Q: The site on this phosphodiester glycosidase domain-containing protein is mostly loops, mixing greasy side chains with polar groups and exposed backbone. How can a nanobody cover the former without stranding the latter away from water?

The target is: MRRALLFLALTACLNACTPIQALEVSTPVWGGSSYTVTTLDISRDALKLYWKNPQTGQPFLRFQTLRTYLAGRGETLLFATNSGIYTPQFAPLGLHVEGGKNLTRLNNARSGPGGGNFALRPNGVFWIQGSKAGIMETDAYRDSDLTPDYAAQSGPLLVSGGQIHPEFNEGSTSFKLRSGVGVCKGGPGGKMLVKFAISASPVNFYTFATFFRDALGCPDALYLDGSISALYTPDLGDGQWVNFAGMWAVTSKR

The starting nanobody is: EVQLVESGGGLVQPGGSLTLSCAASGFIDNVLVMAWYRQAPGKKRELVAGILGSGVTRYMDSVKGRFTISRDNAKNSVYLQMNSLRAEDTAVYYCATSKVFPLNPRSVKRYDLWGQGTLVTVSS

Predicted starting complex, target first:
Amino acid sequence: MRRALLFLALTACLNACTPIQALEVSTPVWGGSSYTVTTLDISRDALKLYWKNPQTGQPFLRFQTLRTYLAGRGETLLFATNSGIYTPQFAPLGLHVEGGKNLTRLNNARSGPGGGNFALRPNGVFWIQGSKAGIMETDAYRDSDLTPDYAAQSGPLLVSGGQIHPEFNEGSTSFKLRSGVGVCKGGPGGKMLVKFAISASPVNFYTFATFFRDALGCPDALYLDGSISALYTPDLGDGQWVNFAGMWAVTSKR
Amino acid sequence: EVQLVESGGGLVQPGGSLTLSCAASGFIDNVLVMAWYRQAPGKKRELVAGILGSGVTRYMDSVKGRFTISRDNAKNSVYLQMNSLRAEDTAVYYCATSKVFPLNPRSVKRYDLWGQGTLVTVSS
Repeated sequence: MRRALLFLALTACLNACTPIQALEVSTPVWGGSSYTVTTLDISRDALKLYWKNPQTGQPFLRFQTLRTYLAGRGETLLFATNSGIYTPQFAPLGLHVEGGKNLTRLNNARSGPGGGNFALRPNGVFWIQGSKAGIMETDAYRDSDLTPDYAAQSGPLLVSGGQIHPEFNEGSTSFKLRSGVGVCKGGPGGKMLVKFAISASPVNFYTFATFFRDALGCPDALYLDGSISALYTPDLGDGQWVNFAGMWAVTSKR
Repeated sequence: EVQLVESGGGLVQPGGSLTLSCAASGFIDNVLVMAWYRQAPGKKRELVAGILGSGVTRYMDSVKGRFTISRDNAKNSVYLQMNSLRAEDTAVYYCATSKVFPLNPRSVKRYDLWGQGTLVTVSS
């Protein structure tokens, strides 16, 4: 009778047991449009802001260039999206903070009707400080004691304190591809979550704002960009059509 | 039912040029993306170039600098100027339209309409 049949070589799962982190990505429908939503917990997910490659002094411009830089530093790119509107020279239009350093100043400029969405007041700042994230109206941010690790100014505010931006009209025919960020309810123990959303089809500002407030549960939300917004995840790959200046990204260490 | 019709395919020598055209049989409201795809024998259909209503374009790396996509929004027509053609460009070329932005450019499921295709053969 055989006795050694149960001692087959069990391979230790040393390398194969180190899973690549995956972010929560969903595709909800709201108001007749589909969205791609990436949900982050800032206490777990390393959300950072990027613009220039420290080694070259030049903007990254593309998700693939950022990904290559991060890989050379032992980091994996899990998520990236554009952080807002930029100049023809690929510089942020307003506040941009990396590693606690203000690289560009808070922008207090106003535009009249027909000006850029960025300056449609109220506008604001999305910020990360430690394990916390928030969205503040621009004047409130200026008057605050915050010293964020990362922050980017953008606009308009979509939702502020649960209120839709006062200039948004439900019947507007200004339909655009849109991207934004929200600070949203529904985290463990009542913790707030960060949600990035990009529309698959053109929507007006009012619909996009109600998506953040009512569908995603975000009392605060900020517009990032319109017609040329893009999203990177490992599953989507490089869907980028144009160069960007600032980029929000989630990374992990090897 | 609106149909897309490609034209301009044919036999061409390496280094030659062709212009592909694609026309809709009627008006299509709210076309966001117009694109050219190609499929070589035994290969998956792949994006060659895309163009938004705004005029923003995207090209696959192997055709950048050789191919130019353009569109006429009033006619819902899209064109592909192909220069410096190579044997590897041999394929059936399809035009496609979408009312939604395809975040994954390799996902053909997001395109609402497809043409029947036009054959391009690059051979001496």

A: Structures and outcomes here are computed, so a prediction settles each verdict, with no assay involved. Initially, binder V33, L52, V56, R58 and F101 gather around target W241. Binder L32 and F101 meet target L177, while binder L103 reaches the target's strand residues T36 and I198. This is the first working design.

Q: Binder L52, in CDR2, rests against target W241. What is the verdict on L52N?

A: Detrimental, by prediction, so leucine stays. The variant has no reliable pose, but a polar amide is plausibly a poor partner for the indole ring.

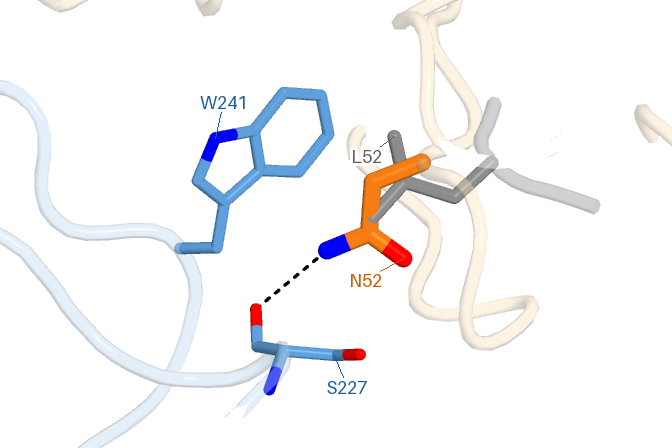
L52N beside target S227 and W241, with the old side chain gray, the new one orange and target residues blue. In every panel, a dashed line is a polar contact in that particular model; some don't hold up in repeat predictions, and the text doesn't count them.

Q: Binder G53, next door, has no stable target contact. Could G53Y weaken the interaction?

A: Unlikely; it should strengthen it, and Y53 joins the working design. The tyrosine makes no consistent contact either. Elsewhere, binder V56 gains target I228 and binder N104 hydrogen-bonds to the target's L236 backbone, while binder L103 loses target I198. Replacing flexible glycine may help indirectly by settling the loop.

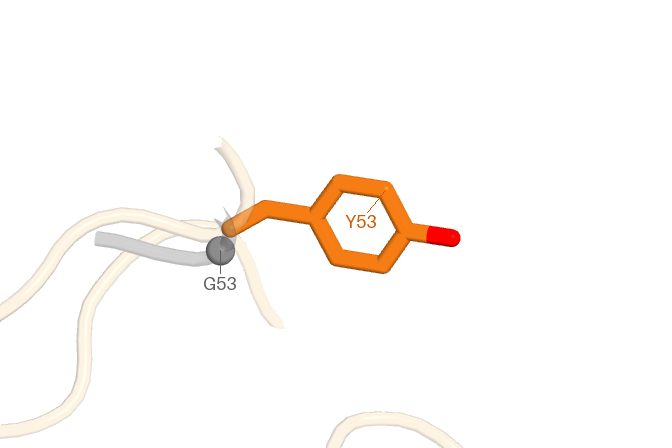
G53Y, with no target residue near enough to draw.

Q: Binder V100, in CDR3, grazes target A200. Which binds more tightly, the V100K variant or the working design?

A: Neither; they look equivalent in the model, and valine stays. Lysine only brushes target A200 and S201, perhaps leaving its charge in water. Binder Y53 gains packing and a hydrogen bond with target L177, while binder N104 loses its bond.

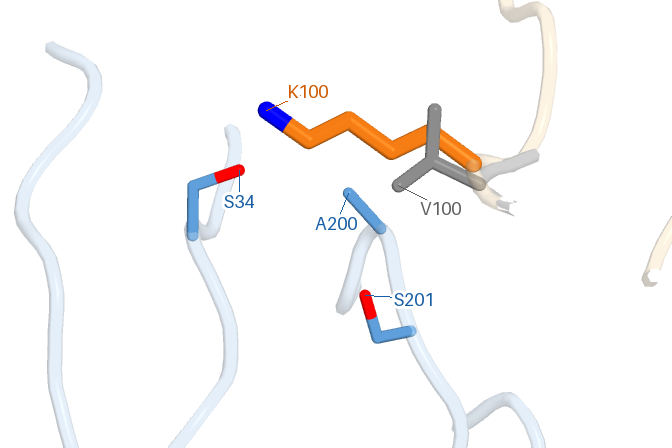
V100K beside target S34, A200 and S201.

Q: Binder V56, in CDR2, lies against target I228 and W241. True or false: V56S weakens binding.

A: True, as predicted by the model, so it is dropped. No dependable pose emerges, though small, polar serine probably covers these hydrophobic residues less well.

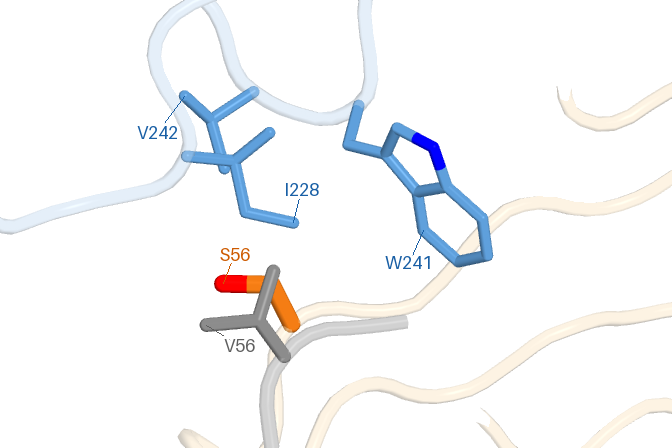
V56S beside target I228, W241 and V242.

Q: Binder L32, in CDR1, contacts target L177 and P202. How does L32I fare?

A: It is predicted to be beneficial and is carried forward. Isoleucine keeps only P202. Binder L103 regains target I198, while binder V56 loses target I228 and binder R58 loses a salt bridge to target D238. These mixed changes do not clearly explain the gain.

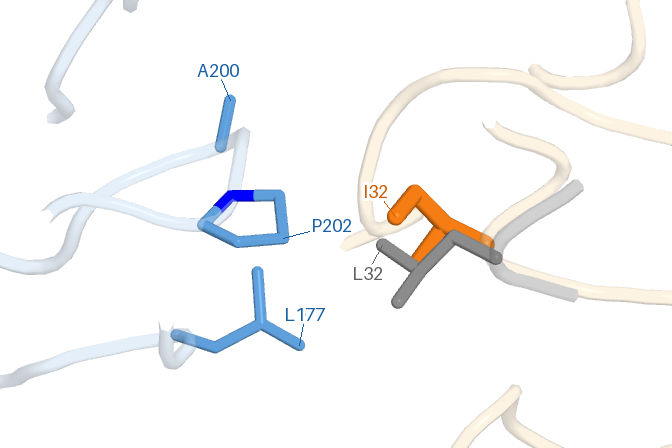
L32I beside target L177, A200 and P202.

Q: Binder L52 still leans on target W241. Might L52S loosen the complex?

A: Yes, weaker binding is expected, and leucine remains. Serine only skims target I228 and W241, although binder V56 recovers I228. As with asparagine, lost hydrophobic cover is the likely cost.

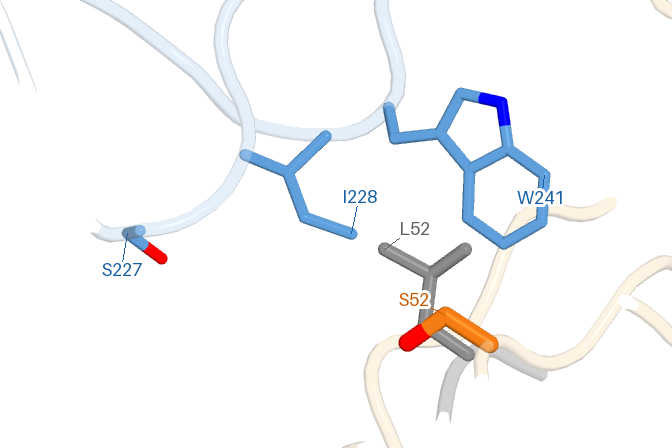
L52S beside target S227, I228 and W241.

Q: Binder N104, in CDR3, touches target L236 and hydrogen-bonds to its backbone. Which holds tighter, N104Y or the working design?

A: The working design, by prediction, so it stands. Tyrosine still touches L236 but loses the bond. Binder L103 also loses target L231 and L236, and binder P105 loses target G239, suggesting that the ring displaces the loop.

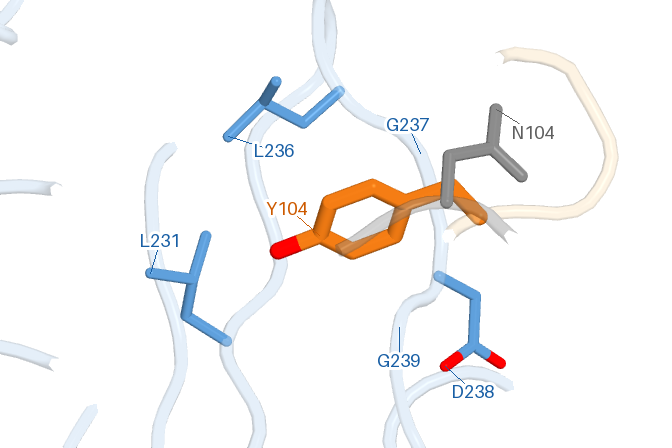
N104Y beside target L231, L236, G237, D238 and G239.

Q: Binder F101, in CDR3, contacts target L177, A200 and W241, and shares a backbone-to-backbone hydrogen bond with A200. True or false: F101P makes a weaker binder.

A: True, predicted binding is far weaker, and the mutation is rejected. The model cannot place this variant with confidence. Proline lacks both the aromatic ring and a backbone NH, so packing and hydrogen bonding could fail together.

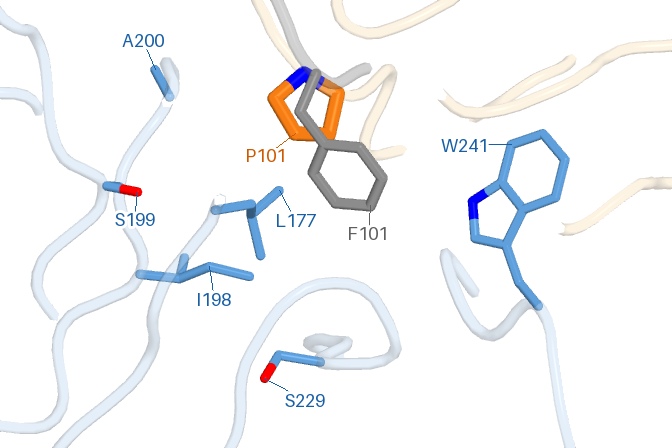
F101P beside target L177, I198, A200 and W241.

Q: Binder L103, in CDR3, nestles among target T36, I198, L231 and L236. Your verdict on L103P?

A: Detrimental in the model, so leucine is kept. Proline retains only L236, probably because it cannot reach the strands.

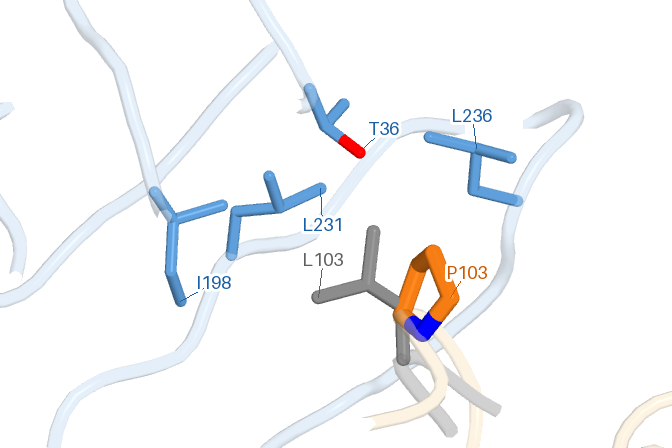
L103P beside target T36, I198, L231 and L236.

Q: Binder R58, in CDR2, touches target W241 and hydrogen-bonds to the backbone of D238 and Q240. Could R58D, paired with L103M at that same leucine, weaken the interaction?

A: Unlikely; it should stay similar, and neither is adopted. Aspartate keeps W241 without the bonds, and methionine keeps target T36, I198 and L231. Binder F101 gains target I198, and binder P105 gains target Q240. Both mutations may be tolerated, or their effects may cancel.

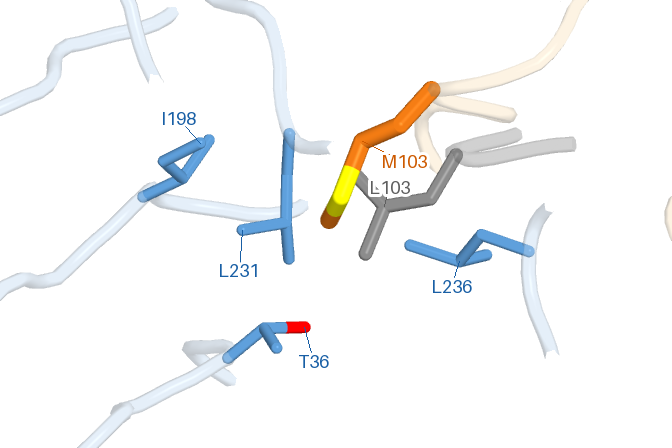
L103M beside target T36, I198, L231 and L236.

Q: Binder N104 still has its contact and hydrogen bond with target L236. How does N104F compare with the working design?

A: The working design is predicted to bind far more tightly and stays. The variant yields no trustworthy pose. Both aromatic replacements do poorly, suggesting that this spot suits a compact hydrogen-bonding side chain.

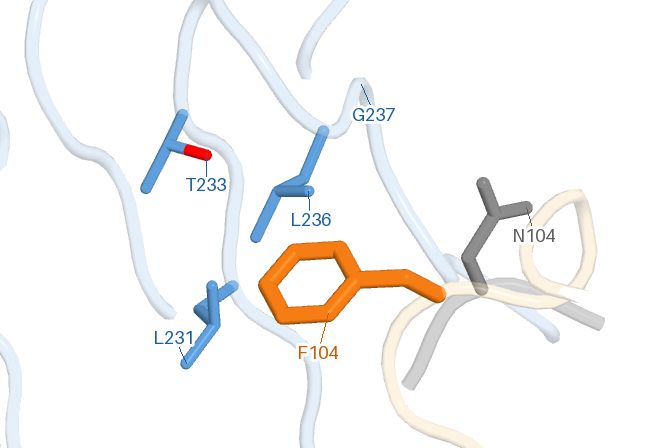
N104F beside target L231, T233, L236 and G237.

Q: Binder V56 touches target W241, and binder L103 sits among target T36, I198, L231 and L236. True or false: V56L with L103Q weakens binding.

A: True, the modelled binding is weaker, so both are dropped. L56 trades W241 for target I228 and V242, Q103 makes only glancing contacts, and binder P105 loses target G239. An amide may suit that greasy patch poorly, but either mutation could be responsible.

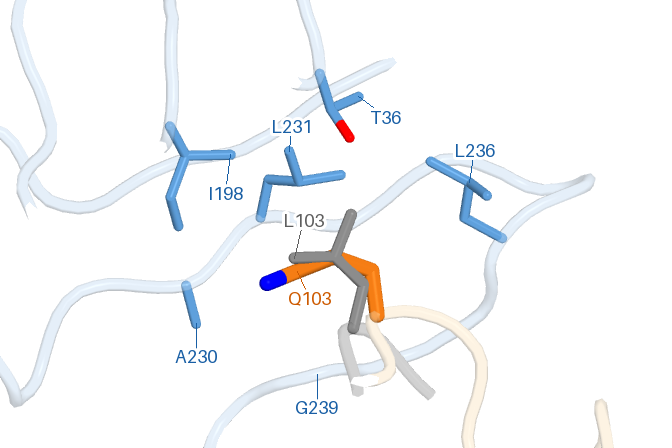
L103Q beside target T36, I198, L231, L236 and G239.

Q: Binder R58 still meets target W241 and the D238 and Q240 backbone, while binder V100 brushes target A200 and S201. What is the verdict on R58A with V100K?

A: Beneficial, by prediction, and both enter the working design. Alanine keeps W241 without the hydrogen bonds, lysine settles against A200, and binder P105 shifts from target G239 to Q240. V100K alone looks neutral in an earlier background, which hints at R58A or the combination without isolating either.

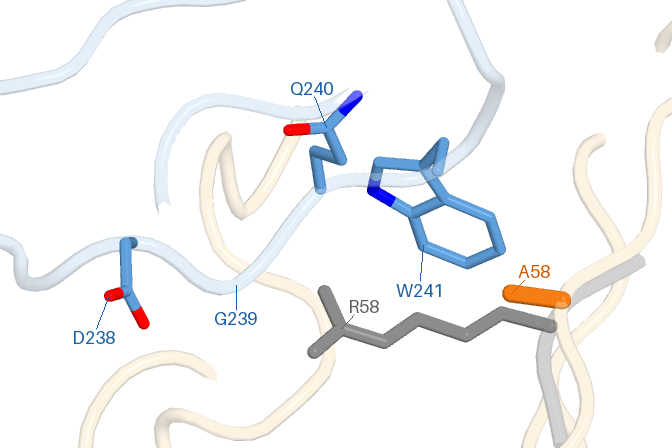
R58A beside target D238, G239, Q240 and W241.

Q: Binder Y53 now lies against target L177 and P202 and hydrogen-bonds to the L177 backbone. Binder R110, in CDR3, grazes target L236. Could Y53A with R110T weaken the interaction?

A: Yes, that is the prediction, and neither is kept. Neither new residue holds a target contact, although binder P102 gains a backbone hydrogen bond to target W241 and binder L103 gains target T36. Losing the tyrosine's contacts is a plausible cause, but R110T may contribute.

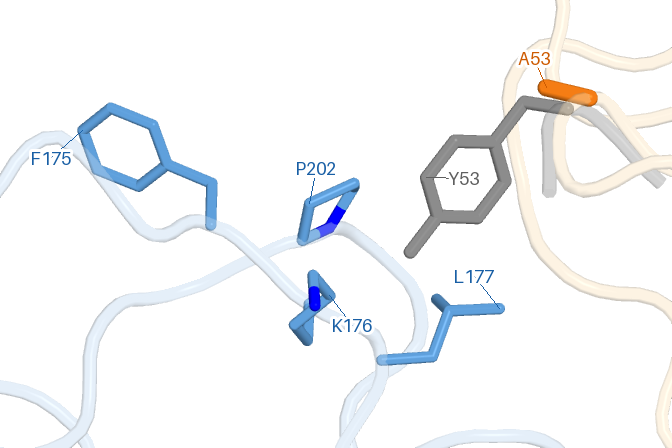
Y53A beside target F175, K176, L177 and P202.

Q: Returning to binder L52 on target W241, which binds more tightly, L52Y or the working design?

A: The working design, by a wide predicted margin, so leucine stays. Without a credible pose, crowding is only an inference, but with asparagine and serine also worse, both size and hydrophobicity seem to matter.

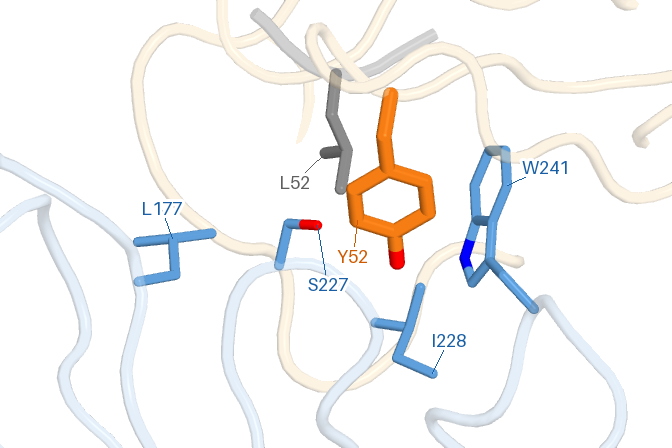
L52Y beside target L177, S227, I228 and W241.

Q: Binder P102, in CDR3, rests on target W241. True or false: P102V makes a weaker binder.

A: False, it is predicted to bind more strongly and is adopted. V102 makes a backbone hydrogen bond to W241. Removing proline's ring may let the backbone adopt a better bonding geometry.

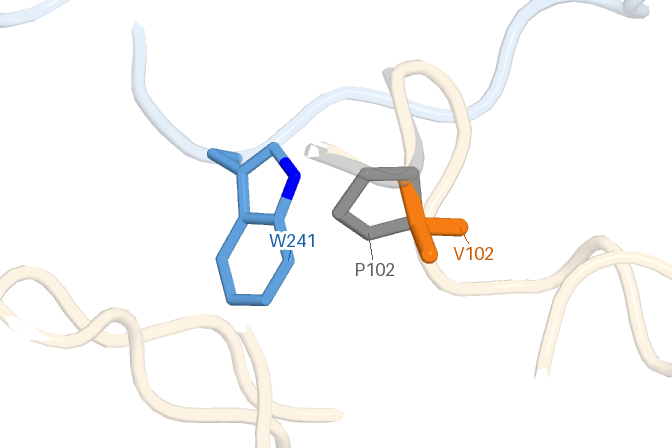
P102V beside target W241.

Q: Which design is best overall?

A: The one carrying L32I, G53Y, R58A, V100K and P102V. It is predicted to bind far better than the start, with a confidently modelled interface.

Its sequence is: EVQLVESGGGLVQPGGSLTLSCAASGFIDNVIVMAWYRQAPGKKRELVAGILYSGVTAYMDSVKGRFTISRDNAKNSVYLQMNSLRAEDTAVYYCATSKKFVLNPRSVKRYDLWGQGTLVTVSS

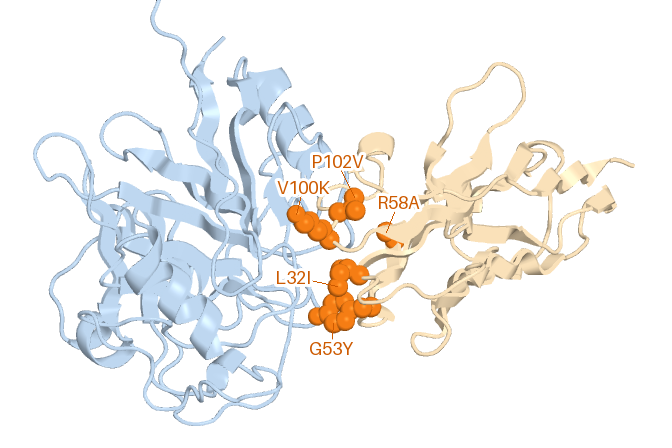
The final complex, with the target pale blue, the binder pale orange and side chains that differ from the start as orange spheres.

Q: What does this target want from a binder?

A: The predictions favor hydrophobic cover around target W241, supplied by binder V33, L52, A58, F101 and P105. They favor binder I32 and Y53 by target P202, and a long nonpolar side chain at binder 103 against target I198 and L231. Valine suits binder 56, while position 100 accepts valine or lysine.

The favored polar contacts mostly involve backbone: binder Y53, F101 and N104 bond to the target's main chain at L177, A200 and L236, and binder V102 uses its own to reach target W241. Binder R106 adds a salt bridge with target D238.

On the binder, the predictions disfavor small polar residues or tyrosine at 52, serine at 56, proline at 101 through 103, and aromatic rings at 104.